# Nanobody substitutions against fluoroacetyl-CoA thioesterase

The starting design is a nanobody with no reliably modelled position on its target, a bacterial fluoroacetyl-CoA thioesterase. Every structure and binding outcome here comes from computation, not experiment.

Target: MKEVPADLQEELTIATTPEMGTTHLGPGRSFYSTPSLVGHIEALCLRMLSRFLDEGENSVGYRVEVKHLAPTPIGQRVTIRGRLVEADGRRFVFTVEAYNEGGVKIAEGLHERRVIDVSRFVERAASPR

Starting design: QVQLVESGGGLVQPGGSLRLSCAASGFTISDYEISWVRQAPGEGFEWVSSINKGGRITDGDSAKGRFTTSRDDAKNTLYLQMSNLQPEDTGVYYCATTEIQGKYRLIFSWGQGTQVTVSS

Predicted complex (target, then binder):
């Protein structure tokens, strides 16, 4: 595993598609869902670490603590920002924020990831109980 | 500095054709998955097609049989050849660097888009 910068930060944009939307609010009332938001936060932080991984390494999600502060209609873009705030061996904690097109903060929280050796991780997960 | 600039949009009649271009600068286009994404007025975004690092093209349902994606590595440019255009193809077309993470297509850079209008 390569050295990770202490000031690591990135953002991505989500083009919200119908499959990312809520379905329980009735026809024509689809909003960017919390499960989609959480999945995109994980994808961002996974990507942020990927550049610093060696062959045979990856990261797994350990903790997600996110508040979904405001709704976003499907068809708007969402910007998600991640910033590294703790790095301890193979443990990494990010602050995360998200904004809709109106500049409204729609999310904030934390995401923790652990860097693993993929072969060892798979072997441990496959162990009998 | 990563930059993507779309061009080639315009007004066409139903059944017409257009060729969109996406000029990339600040990076090598073949090092990334690049996608065409579109949005009709008042609707959600729709993925149109992608070309991966190895040059494999994957088309969305709206593109199959009508649209052809290609990449010219020497010109660092992505193309979308659209044929048999219909009014429902009207919208803004973007090219974007994308990455698939499970069922999610994430966008990391994209251009300002080019307008395509199909009017009868």
């Amino acid at each position: 595993m390569k050295e990770v910068p202490a000031d690591l930060q990135e953002e991505l944009t989500i083009a919200t598609t119908p499959e990312m939307g809520t379905t329980h609010l009735g026809p024509g009332r689809s909003f960017y869902s919390t499960p989609s938001l959480v999945g995109h936060i994980e994808a961002l932080c996974l990507r942020m670490l990927s550049r610093f991984l060696d062959e045979g390494e990856n990261s797994v999600g350990y903790r997600v603590e996110v508040k979904h502060l405001a709704p976003t209609p499907i068809g708007q873009r969402v910007t998600i920002r991640g910033r590294l705030v703790e790095a301890d061996g193979r443990r990494f904690v990010f602050t995360v924020e998200a904004y809709n097109e109106g500049g409204v903060k729609i999310a904030e929280g934390l995401h923790e990831r652990r860097v693993i050796d993929v072969s060892r991780f798979v072997e441990r997960a496959a162990s009998p109980r | 500095q990563v930059q993507l600039v779309e061009s080639g949009g315009g007004l066409v009649q139903p059944g017409g054709s257009l060729r969109l271009s996406c000029a990339a600068s600040g990076f090598t286009i073949s090092d990334y998955e690049i996608s065409w994404v579109r949005q009709a007025p008042g609707e959600g975004f729709e993925w149109v097609s992608s070309i991966n690092k190895g040059g494999r093209i994957t088309d969305g349902d709206s593109a199959k049989g009508r649209f052809t994606t290609s990449r010219d590595d020497a010109k660092n440019t992505l193309y979308l050849q659209m044929s048999n255009l219909q009014p429902e193809d009207t919208g803004v077309y973007y090219c974007a660097t994308t990455e698939i993470q499970g069922k999610y297509r994430l966008i990391f850079s994209w251009g300002q888009g080019t307008q395509v209008t199909v009017s009868s």

Numbering runs sequentially along each chain, without an antibody scheme. Each mutant is built from and compared with the current lead, initially the starting design.

## F to S at position 108

Problem: Is predicted binding better after this substitution in the binder's CDR3 loop, or not?

Solution: Not. It's worse. Serine replaces a large aromatic group with a small polar one, but neither design docks reliably, so contacts cannot explain the decline.

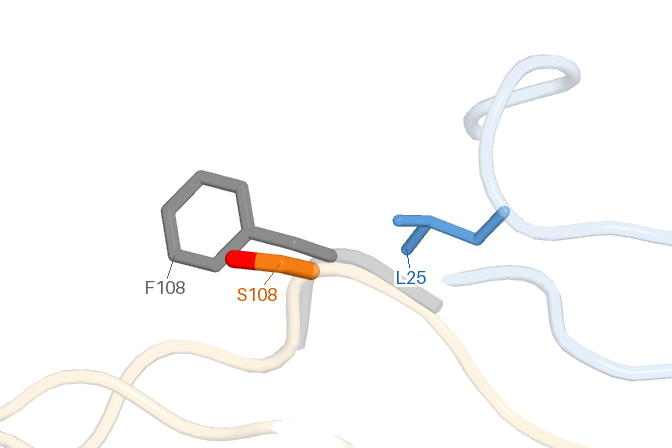
F to S at position 108 near target L25, with the old binder overlaid on the new pose, the old side chain gray, the new orange and target residues blue. In every panel, a dashed line is a polar contact in that particular model; only those that persist from model to model count as bonds in the text.

## Y to R at position 104

Problem: What's the predicted binding outcome of this CDR3 substitution?

Solution: A reduction. A flexible, positive side chain replaces a ring, and the binder's placement stays too uncertain to suggest a cause.

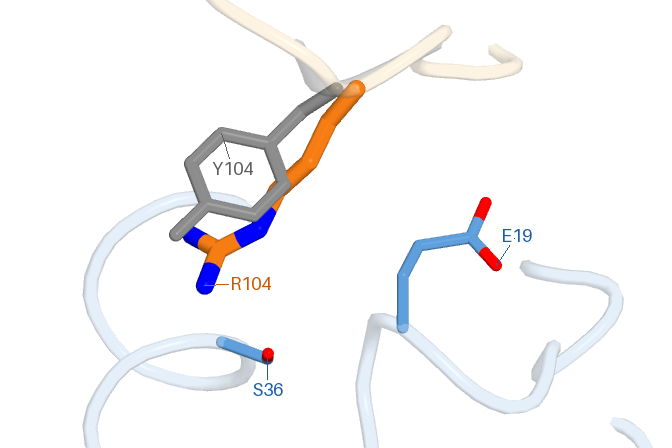
Y to R at position 104 near target E19 and S36, with the old binder overlaid on the new pose.

## Y to L at position 104, L to I at 106 and F to L at 108

Problem: Judge this triple CDR3 mutant: does predicted binding drop?

Solution: Yes, it drops. Two aromatic rings go at once, but without a dependable pose no single substitution can be blamed.

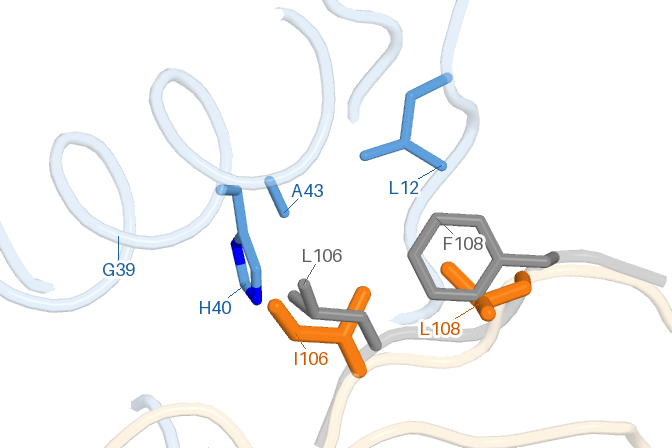
L to I at position 106 and F to L at 108 near target L12, G39, H40 and A43, with the old binder overlaid on the new pose.

## E to R at position 99 and F to V at 108

Problem: Would ordering this mutant be expected to give me a better binder?

Solution: No, a worse one. It reverses a charge and shrinks a hydrophobic side chain in CDR3, and again there are no trustworthy contacts to interpret.

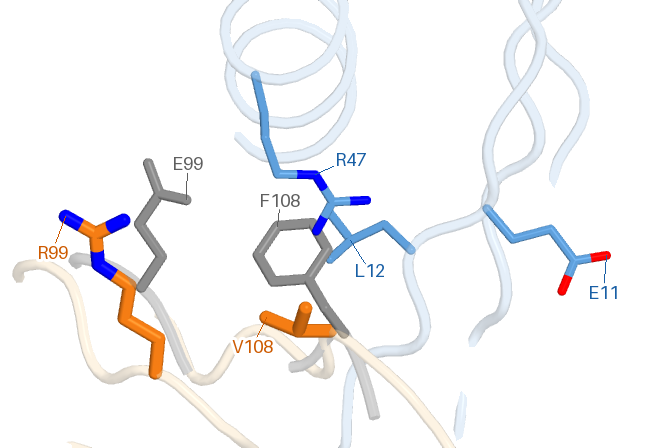
E to R at position 99 and F to V at 108 near target E11, L12 and R47.

## Q to V at position 101

Problem: Would this CDR3 mutant be preferred over the current lead for engaging the target?

Solution: Yes, it is predicted to bind far better and becomes the current lead. The binder now settles into a definite pose, with V101 against the target's helical A43, L46 and R47. Compact, nonpolar valine probably suits the greasy surface of A43 and L46 better than polar glutamine.

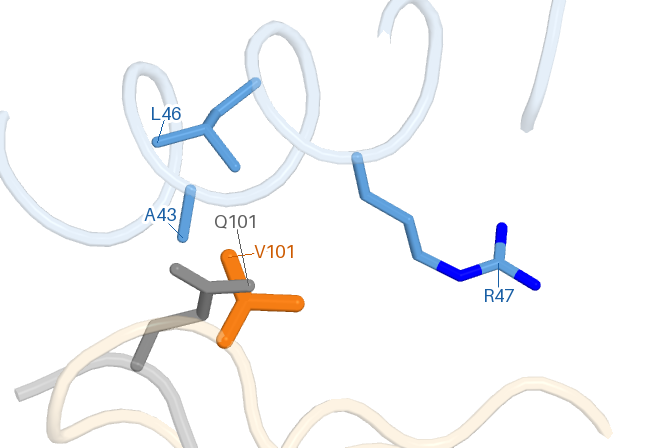
Q to V at position 101 near target A43, L46 and R47.

## Y to M at position 104

Problem: In what direction, if any, would this substitution move predicted binding?

Solution: Sharply downward. The lead's Y104 rests on target G39, H40 and A43, and with methionine the pose becomes uncertain. Glycine and alanine leave a helix face open, which may favor a flat ring over a flexible chain.

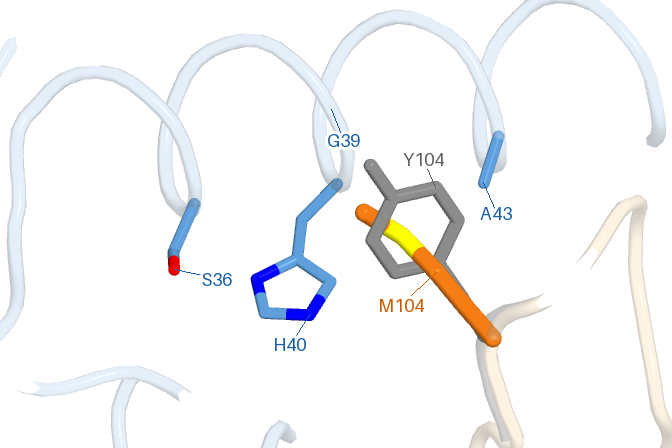
Y to M at position 104 near target S36, G39, H40 and A43.

## Y to R at position 104, with V101 present

Problem: Is predicted binding better after this substitution in the current lead, or not?

Solution: Not. It's far worse, and the binder no longer docks reliably. Arginine is long and charged, and presumably cannot reproduce tyrosine's fit over target G39, H40 and A43.

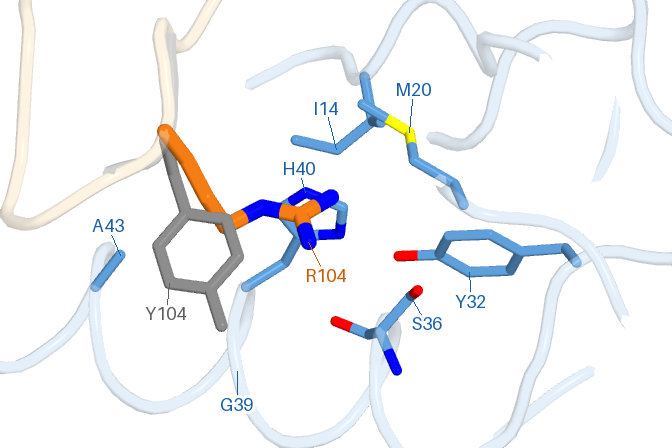
Y to R at position 104, overlaid on the earlier pose, near target residues including S36, G39, H40 and A43.

## F to L at position 108

Problem: What's the predicted binding outcome of this substitution?

Solution: No meaningful shift, so the lead keeps F108. Phenylalanine touches target L12 and R47, while leucine touches only R47. Neither the ring nor its L12 contact seems essential here.

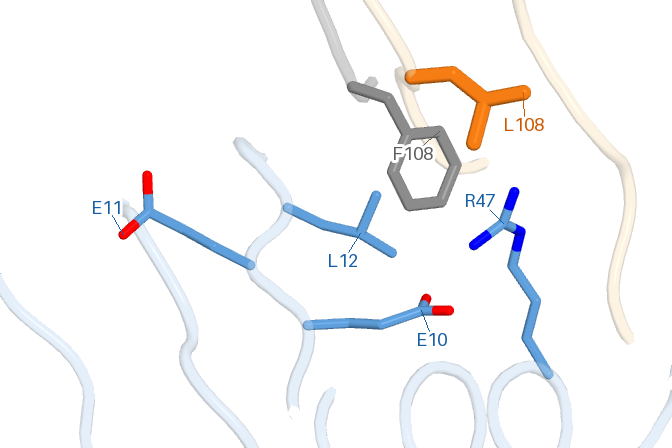
F to L at position 108 near target E10, E11, L12 and R47.

## E to D at position 99 and F to H at 108

Problem: Judge this double mutant: does predicted binding drop?

Solution: No, it climbs, and this becomes the current lead. The shorter D99 keeps the contact and salt bridge that E99 makes with target R47. Binder H108 retains target L12 but loses R47, and V101 also loses R47. These contacts do not explain the gain, and neither substitution can be credited alone.

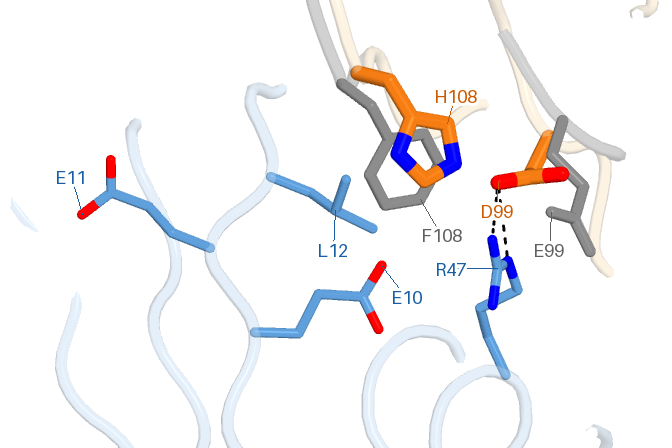
E to D at position 99 and F to H at 108 near target E10, E11, L12 and R47.

## Y to L at position 104 and H to F at 108

Problem: Would ordering this mutant be expected to give me a better binder?

Solution: No, a far worse one. In the lead, Y104 covers target G39, H40 and A43 and H108 meets target L12, but the mutant has no settled pose. An earlier lead docks with F108, so losing the ring at 104 is the likelier cause, though it is not isolated here.

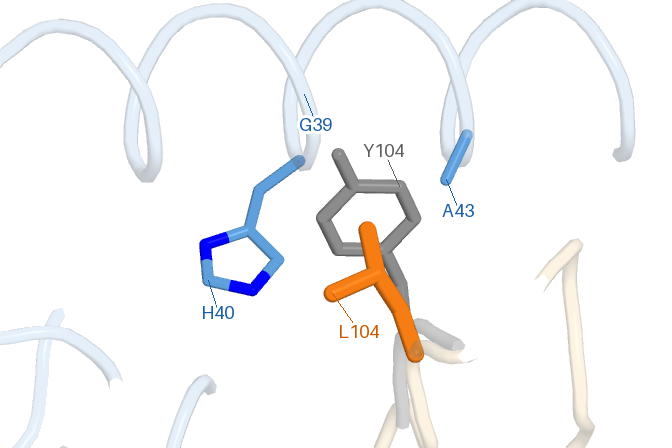
Y to L at position 104 near target G39, H40 and A43.

## E to M at position 33, D to I at 99 and I to R at 100

Problem: Would this mutant be preferred over the current lead for engaging the target?

Solution: Yes, it is predicted to bind better and becomes the current lead. Binder I99 gives up the salt bridge to target R47 but still touches that residue and adds target L12. Hydrophobic contact with the leucine and arginine's carbon chain may make up for the lost charge pair. Positions 33 (CDR1) and 100 (CDR3) make no consistent target contact before or after, but the credit cannot be divided among the three.

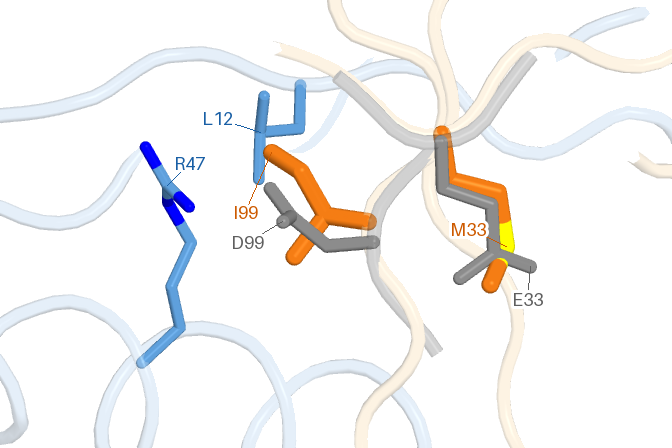
D to I at position 99 and E to M at 33, with target L12 and R47.

## Y to P at position 104

Problem: In what direction, if any, would this substitution move predicted binding?

Solution: Steeply downward, and the pose is no longer dependable. Proline probably cannot cover target G39, H40 and A43 as tyrosine does, and its constrained backbone may distort the loop.

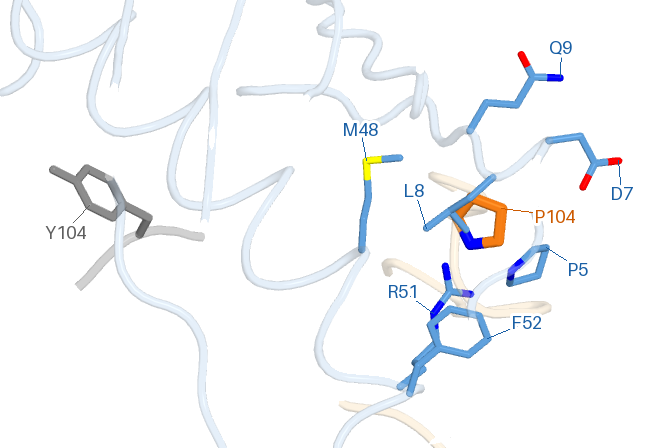
Y to P at position 104, overlaid on the earlier pose, with target residues including L8, M48, R51 and F52.

## V to Y at position 101 and H to E at 108

Problem: Is predicted binding better after these substitutions, or not?

Solution: Not. It's far worse, with no reliable docking. Tyrosine may be too bulky where V101 meets target A43 and L46, and glutamate brings a charge to where H108 meets the nonpolar target L12. Either or both could be responsible.

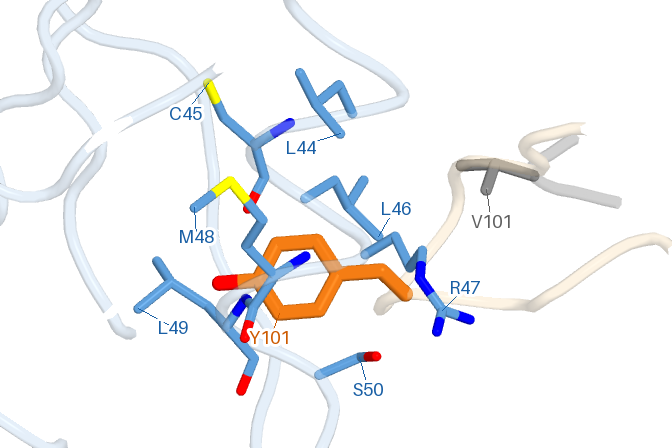
V to Y at position 101, overlaid on the earlier pose, near target residues including L44, L46, R47 and S50.

## Y to H at position 104

Problem: What's the predicted binding outcome of this substitution?

Solution: No meaningful shift, so the lead keeps Y104. Histidine lies against the same target G39, H40 and A43. It is also flat and aromatic, unlike methionine, arginine, leucine and proline, which suggests that the ring matters more than tyrosine's hydroxyl.

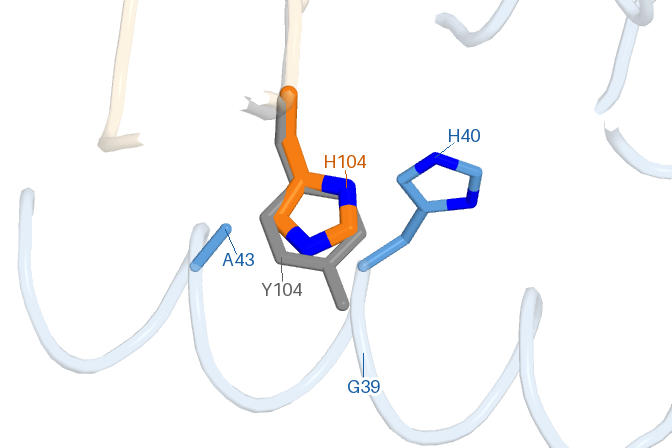
Y to H at position 104 near target G39, H40 and A43.

## V to W at position 101

Problem: Judge this mutant: does predicted binding drop?

Solution: Yes, it drops steeply. Valine nestles against target A43 and L46, whereas tryptophan leaves the binder's placement uncertain. Both are hydrophobic, so excess size is the likely trouble.

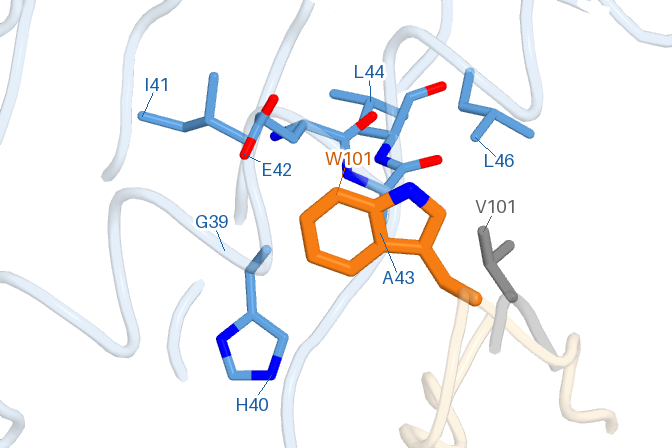
V to W at position 101, overlaid on the earlier pose, near target residues including H40, E42, A43 and L46.

## The final design

The best design carries M33, I99, R100, V101 and H108. It is predicted to bind far better than the start, with a confidently modelled interface.

Final design: QVQLVESGGGLVQPGGSLRLSCAASGFTISDYMISWVRQAPGEGFEWVSSINKGGRITDGDSAKGRFTTSRDDAKNTLYLQMSNLQPEDTGVYYCATTIRVGKYRLIHSWGQGTQVTVSS

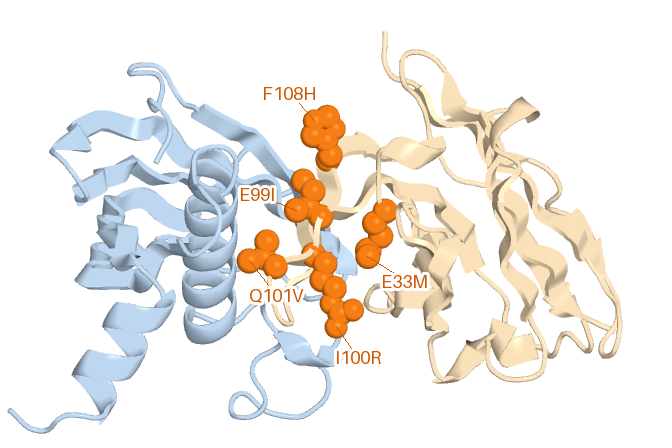
The whole final complex, with the target pale blue, the binder pale orange and side chains that differ from the start as orange spheres.

## What this target wants from a binder

The predictions favor a CDR3 that spans the target's helix face and neighboring strand. Binder position 101 does best with a compact, nonpolar side chain, valine, against target A43 and L46. Position 104 needs a flat aromatic ring, tyrosine or histidine, over target G39, H40 and A43. Positions 99 and 108 are more accommodating: I99 meets target L12 and R47 without a salt bridge, and H108 meets L12, though phenylalanine and leucine also support docking there.

Unchanged binder residues complete the modelled interface, although their individual importance is not established. L106 lies against target L12, I14 and A43, and I107 forms a backbone hydrogen bond with target T13. In the framework, F45 contacts target A15, T16, G75 and R77 and pairs its backbone with T16. Binder W110 rests on target T13, A15 and R77, and binder Q39 hydrogen-bonds to the backbone of target G75.

The predictions argue against glutamine or bulky aromatics at binder position 101, and against giving up the aromatic ring at 104.